Substitutions in a minibinder against an AraC effector-binding domain

The surface that the binder covers on its target, an AraC effector-binding domain-containing protein, is a largely hydrophobic patch formed by helices and strands, with loops and charged side chains around it.

Target sequence: MKPGFPGHTNPQEFRTPTWAERDTVCVVIHPELIDLQATPAVVTHHTTDAEHLTELFDEGFEALYTRLAAAGVAPTGAPFARYLSVGEIFEVELGVPTSEASSIPTVDLPECQAARLRYVGPYEGLRDACAQLFEWIGEYGRHPAGPFWESYVTDPRTEPDPAKRITDIYVPLAG

Starting minibinder, 64 residues in three helices: NSSRAIIILAMAYMYILHQRFTENGGDEELREIYKEMLEALKKGDDERLEELIKKARKLLKEKQ

Modelled complex:
């Protein structure tokens, strides 16, 4: 028995997958359209490539949180990676949202309408989730506009179970 | 390439291809790569994704 594609609904009783199961958890694995407010964040800008991307994340977020702590700047949201340019060279903005002007300069995540997908599970499952996201954007005649970003809602140091990892994907949309 | 790098590359090139084939009046070659990347993502076929990313990068440079 195969799970149906969204347009071919299989009405069989379908429980939330075990990896996301909790008393209050619903499977919310579908894109939604949201209006985002400009959100200030402390960021660092990096140039890297495919081979060194993981090292950038490991070292970059550690350094960023260390700087925030040293400056007494409190995070107000989940850390993110915003992909300013991707190809042979990756230009990546690593950031942490903050709630106020700080002793460290901030930039804004944009005020925009965006497609947002909340993915729960091991990062490898993002392949299918991303395909669904882009199919959804195309189905509604929308077009990406501006850099997309990933928000890492769960902290792997306090929630090491990959099945419980939450990654949000934001794709700004044209107007 | 790591899983993260492959996923990010795929997303970035699908983003770029989507913009380009809509701006260029439905460039069939770019649209076909985009469709093939969607299928490779659904199947988790990383080898195919890497091939398509290389093809997309080359083609996008040629069309600049």

The binder's first helix lies across target Phe90, Tyr123, Phe134 and Phe148, its second meets target Ala131 and Glu135, and its third reaches target Arg127 and Glu88. All structures and effects on binding are computed, not measured. Each candidate derives from the best design so far, called the reference. Substituted residues always belong to the binder, and their contact partners to the target.

1. Tyr13 to Ile and Thr22 to His replace residues that respectively graze target Val86 through Glu88 and rest against His143. There is reason to expect binding that is neither stronger nor weaker. His22 adds a hydrogen bond to His143 without evident benefit, while Ile13 makes no lasting contact. The starting design remains the reference.

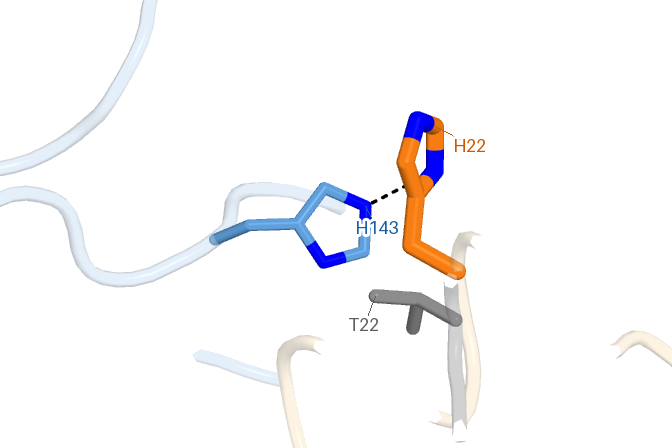
Thr22 to His beside target His143, with the old side chain gray, the new one orange and target residues blue. Throughout, dashed lines are the polar contacts of just the one model drawn; some don't hold up in repeat predictions, and the text doesn't count them.

2. Asn1 to Pro, Leu9 to Gln, Ala12 to Phe and Leu41 to Arg alter contacts chiefly with target Val86, Phe90, Phe148, Arg127 and Ala131. The prediction is a far worse binder. It adopts a different pose, with Gln9 against Phe134 and Arg41 bonded to the Val86 backbone, perhaps because the original arrangement cannot accommodate the added polarity and bulk.

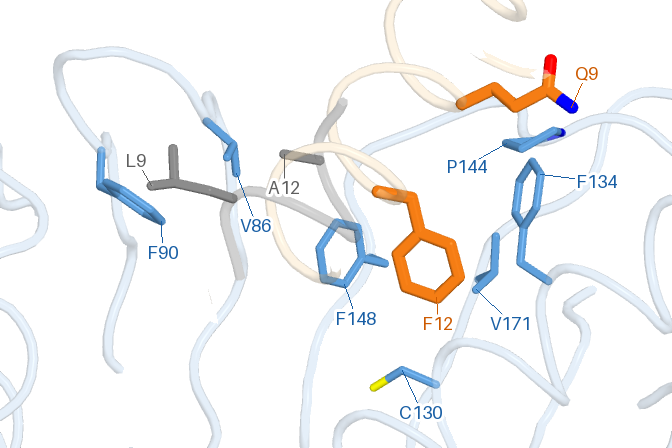
Ala12 to Phe and Leu9 to Gln, with target Val86, Phe90, Phe134 and Phe148.

3. Ser3 to Thr and Leu41 to Tyr change two neighbours of target Arg127, the first hydrogen-bonded to it, the second packed against it and Ala131. In the model, the pair seems to hurt binding severely. No reliable placement emerges; one possibility is that tyrosine is too large for this site.

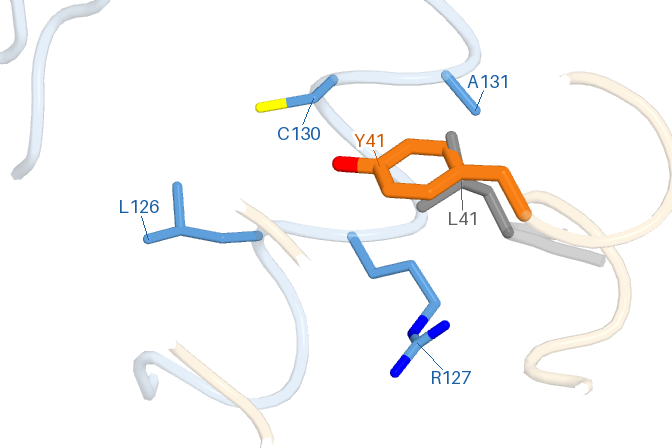
Leu41 to Tyr, with target Leu126, Arg127, Cys130 and Ala131.

4. Ala12 to Val, His18 to Glu, Asp46 to Glu and Lys61 to Arg come together. Ala12 touches target Val86 and Phe148, His18 hydrogen-bonds to Arg142 and His143, Asp46 pairs with Arg127, and Lys61 skims Glu88. The candidate is predicted to underperform the reference greatly. Glu18 retains His143, but Arg127 loses its bonds to positions 46 and 3, suggesting a loosened anchor.

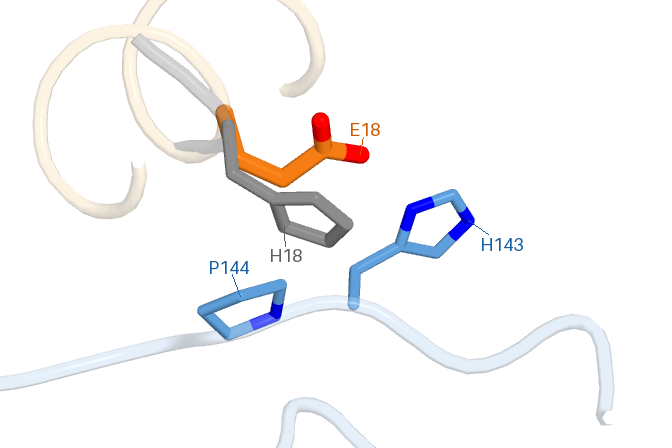
His18 to Glu beside target His143 and Pro144, with the old binder laid onto the new pose.

5. Asn1 to Leu and Tyr13 to Ile, both peripheral, accompany Tyr15 to Ser and Tyr34 to Phe. The latter two tyrosines touch target Phe134, and Tyr15 also lines Pro144 through Gly146, hydrogen-bonding to the backbone. There is reason to expect stronger binding, and this candidate becomes the reference. Phe34 keeps Phe134, while Ser15 touches only Pro144. The smaller residue may relieve crowding, although no substitution is isolated.

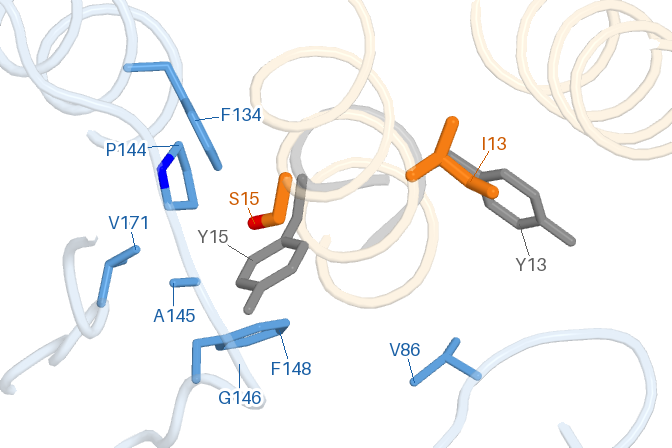
Tyr15 to Ser and Tyr13 to Ile, with target Val86, Phe134, Pro144 and Gly146.

6. His18 to Leu replaces a residue that contacts target Ile137, His143 and Pro144 and bonds to the Arg142 backbone; Gln19 to Arg replaces one that brushes the same loop. The prediction is a better binder, and both substitutions enter the reference. Leu18 nestles among Phe134, Ile137 and Pro144, and Arg19 lies against His143. Hydrophobic packing plausibly outweighs the lost hydrogen bond.

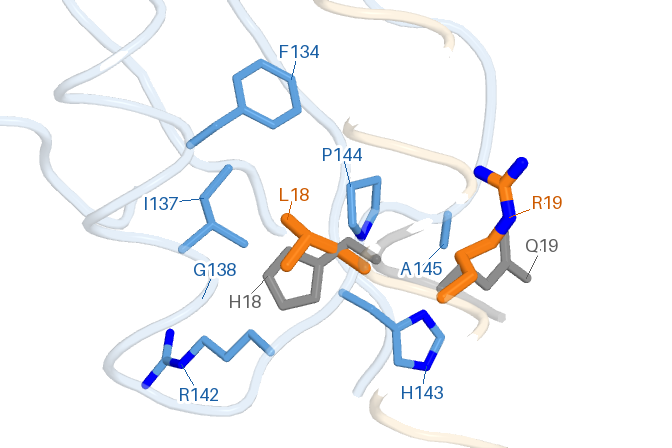
His18 to Leu and Gln19 to Arg, with target Phe134, Ile137, His143 and Pro144.

7. Met11 to Ile, Arg19 to Met, Thr22 to Val and Leu41 to Ile are combined. Met11 touches target Cys130, Phe134 and Phe148, Arg19 and Thr22 meet His143, and Leu41 meets Arg127 and Ala131. Modelled binding seems to suffer greatly. Most of these contacts persist and explain little, though branching close to the backbone may fit these helical positions poorly.

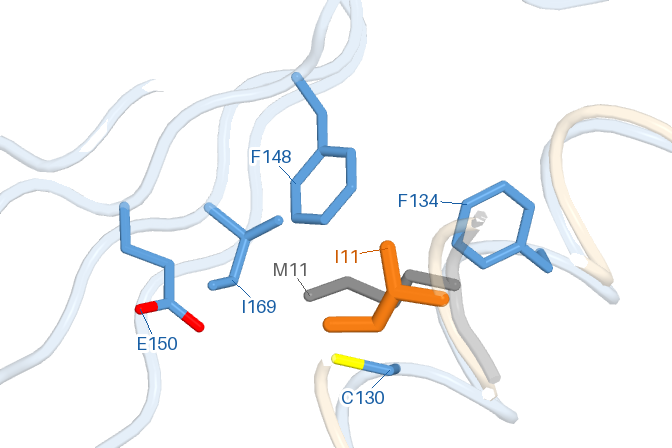
Met11 to Ile, with target Cys130, Phe134 and Phe148.

8. Met14 to Gln and Lys42 to Glu alter a contact with target Phe134 and a salt bridge to Glu135. The candidate is predicted to fall far below the reference. Its placement is uncertain, but repulsion from Glu135 and added polarity beside Phe134 are plausible causes.

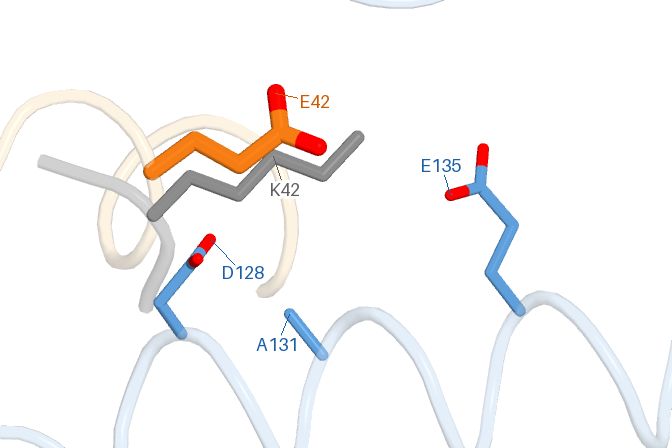
Lys42 to Glu, laid onto the earlier pose, with target Asp128, Ala131 and Glu135.

9. Ile6 to Glu, Ile8 to Val, Met11 to Ile and Lys42 to Met come next. Ile6 grazes target Arg127, Ile8 and Met11 cover the aromatic patch around Phe148, and Lys42 pairs with Glu135. There is reason to expect much weaker binding. Glu6 gains a salt bridge to Arg127, which apparently cannot compensate as Val8 loses Phe148 and Met42 loses Glu135.

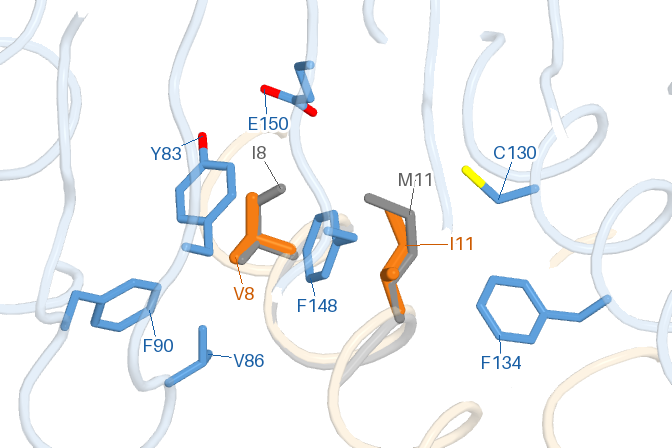
Ile8 to Val and Met11 to Ile, with target Tyr83, Phe90, Phe134 and Phe148.

10. Leu1 to Lys, Ile7 to Val, Ala12 to His and Met14 to Tyr affect, respectively, a faint contact with target Ala50 and packing at Tyr123, Phe148 and Phe134. The model indicates a much poorer binder. Val7 loses Tyr123 and Leu126, and His12 loses Phe148, suggesting too little bulk at one site and too much at the other.

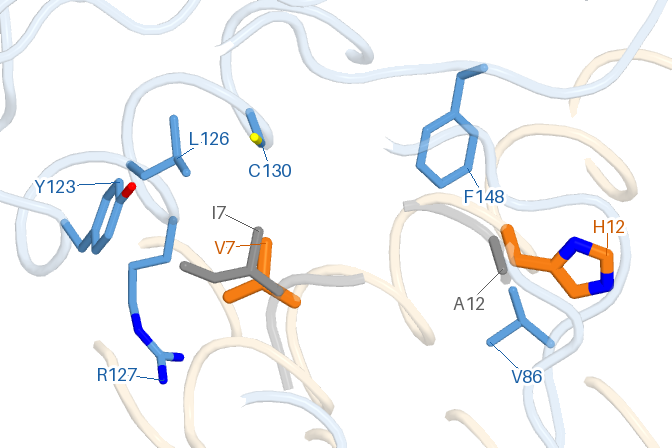
Ile7 to Val and Ala12 to His, with target Val86, Tyr123, Leu126 and Phe148.

11. Ile7 to Gln, Arg19 to His, Phe34 to Leu and Asp46 to Asn replace partners of target Tyr123, His143, Phe134 and Arg127, respectively. The set seems to harm predicted binding substantially. All of these contacts weaken or vanish, including the Arg127 salt bridge, so lost packing and lost charge may both contribute.

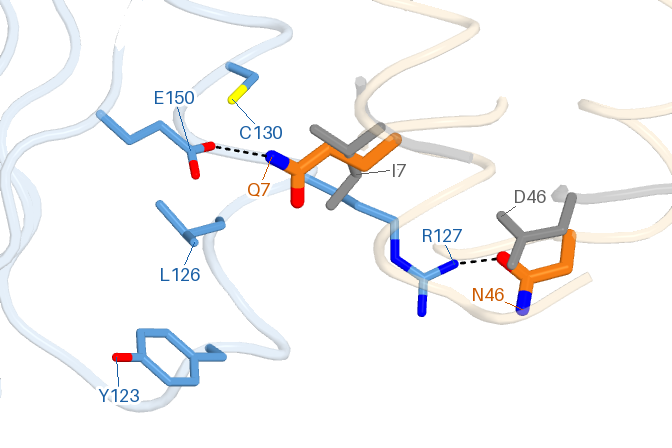
Ile7 to Gln and Asp46 to Asn, with target Tyr123, Leu126 and Arg127.

12. Ile6 to Trp, Ile8 to Glu, Leu18 to Thr and Leu41 to Lys change a marginal neighbour of target Arg127 and residues packed against Phe90, Ile137 and Ala131, respectively. The candidate is predicted to trail the reference by a wide margin. No dependable complex results, possibly because charged or polar groups would face hydrophobic surface.

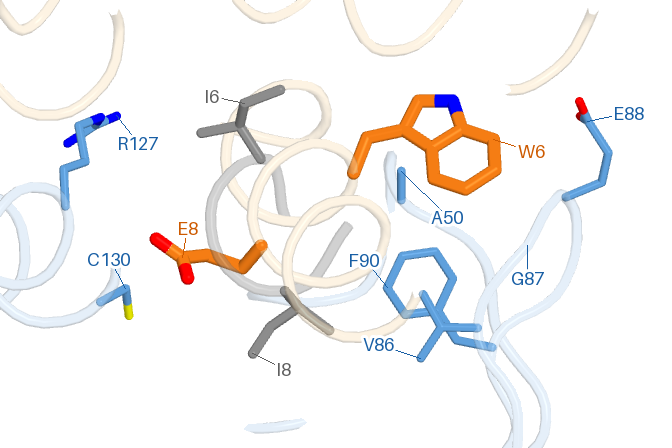
Ile8 to Glu and Ile6 to Trp, laid onto the earlier pose, with target Val86, Phe90 and Arg127.

13. Leu18 to Tyr and Thr22 to Lys replace the leucine among target Phe134, Ile137 and Pro144 and the threonine beside His143. Binding is expected to be weaker. Lys22 keeps His143, while Tyr18 restores the Arg142 backbone bond but leaves Phe134 and Ile137, again suggesting that packing matters more here.

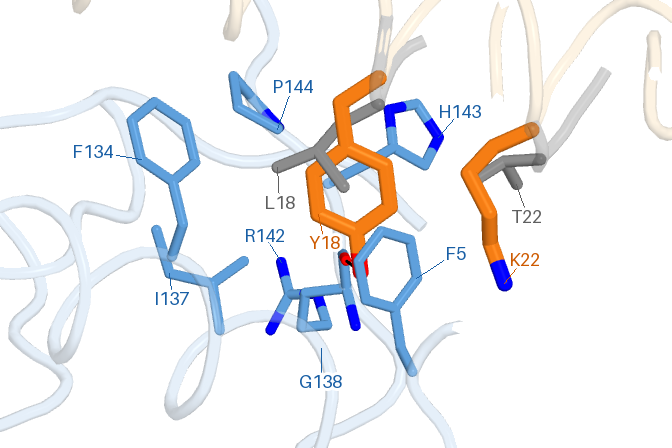
Leu18 to Tyr and Thr22 to Lys, with target Phe134, Ile137, Arg142 and His143.

14. Arg4 to Met, Leu9 to Ile, Arg19 to Pro and Arg57 to Gln are made together. Arg4 bonds to target Glu150 and Tyr152 amid Leu53, Phe57 and Tyr123; the others touch Val86, Phe90, His143 and Gly87. The computed result is a far worse binder. Met4 holds none of the arginine's contacts, a likely cause, although Ile9 also loses Val86 and proline may distort the helix.

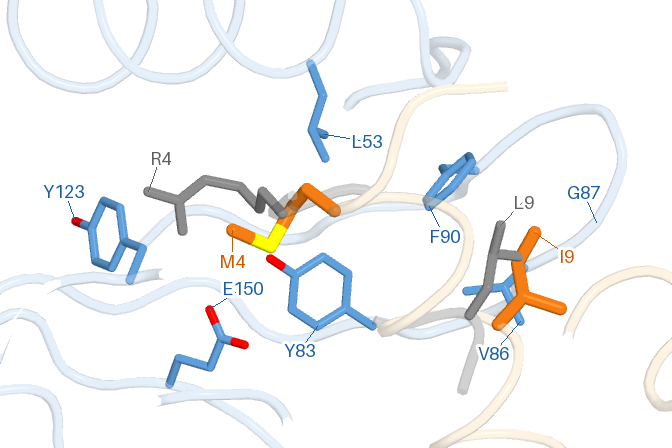
Arg4 to Met and Leu9 to Ile, with target Leu53, Phe90, Tyr123 and Glu150.

15. Leu9 to Met, Arg19 to Gln, Lys35 to Arg and Leu38 to Ile follow. Leu9 touches target Val86 and Phe90, Arg19 meets His143, Lys35 has no stable partner, and Leu38 meets Ala131 and Glu135. The set seems not to matter for predicted binding and is not retained. Met9 keeps Phe90, Ile38 keeps both partners, and Gln19 shifts to Pro144. Tolerance of glutamine hints that Leu18 drives the gain in candidate 6.

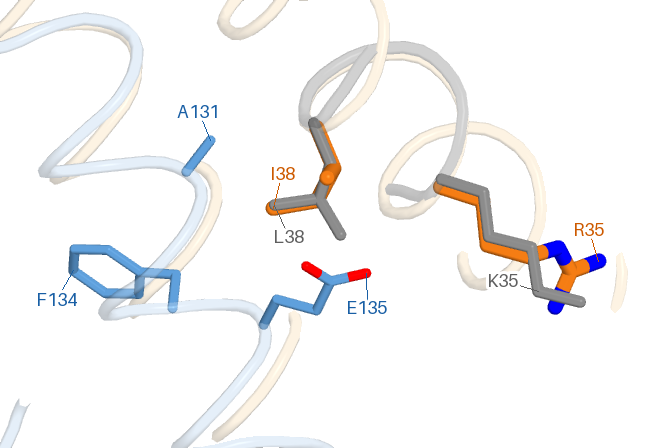
Leu38 to Ile and Lys35 to Arg, with target Ala131, Phe134 and Glu135.

16. Gly44 to Ser and Arg57 to Glu change a loop residue skimming target Arg127 and a helical residue against Gly87. The candidate is predicted roughly to match the reference, which stands. Ser44 remains marginal and Glu57 disengages, so the Gly87 contact at this position appears dispensable.

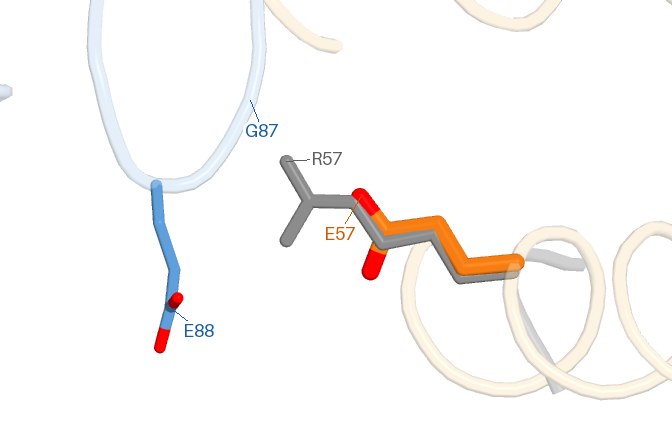
Arg57 to Glu, with target Gly87 and Glu88.

The best design is candidate 6, predicted to bind far better than the start, with a confidently modelled interface. It carries Asn1 to Leu, Tyr13 to Ile, Tyr15 to Ser, His18 to Leu, Gln19 to Arg and Tyr34 to Phe.

Final sequence: LSSRAIIILAMAIMSILLRRFTENGGDEELREIFKEMLEALKKGDDERLEELIKKARKLLKEKQ

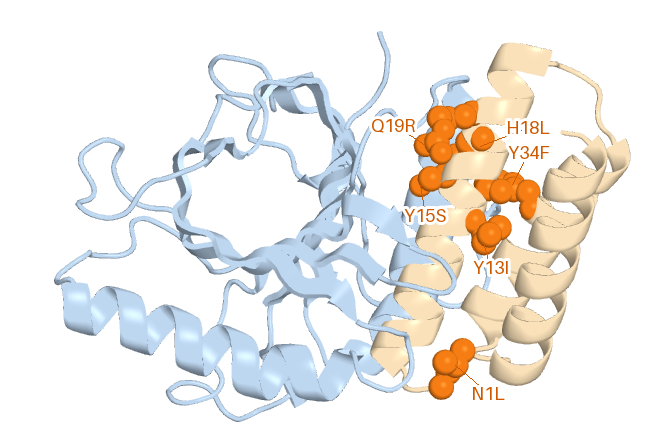
The final complex, with the target pale blue, the binder pale orange and side chains that differ from the start as orange spheres.

Because substitutions come in groups, individual preferences remain inferences. The predictions favor a hydrophobic binder face, with Ile7 against target Tyr123 and Leu126, Ile8 and Met11 around target Phe148, Met14, Leu18 and Phe34 around target Phe134, and Leu41 beside target Ala131. They favor small residues at binder positions 12 and 15, and complementary charges: binder Arg4, Lys42 and Asp46 opposite target Glu150, Glu135 and Arg127, respectively. Binder positions 13, 35, 44 and 57 appear more tolerant. The predictions disfavor removing those salt bridges, shortening the central hydrophobic side chains or making them polar, and trading the packing at binder position 18 for a hydrogen bond.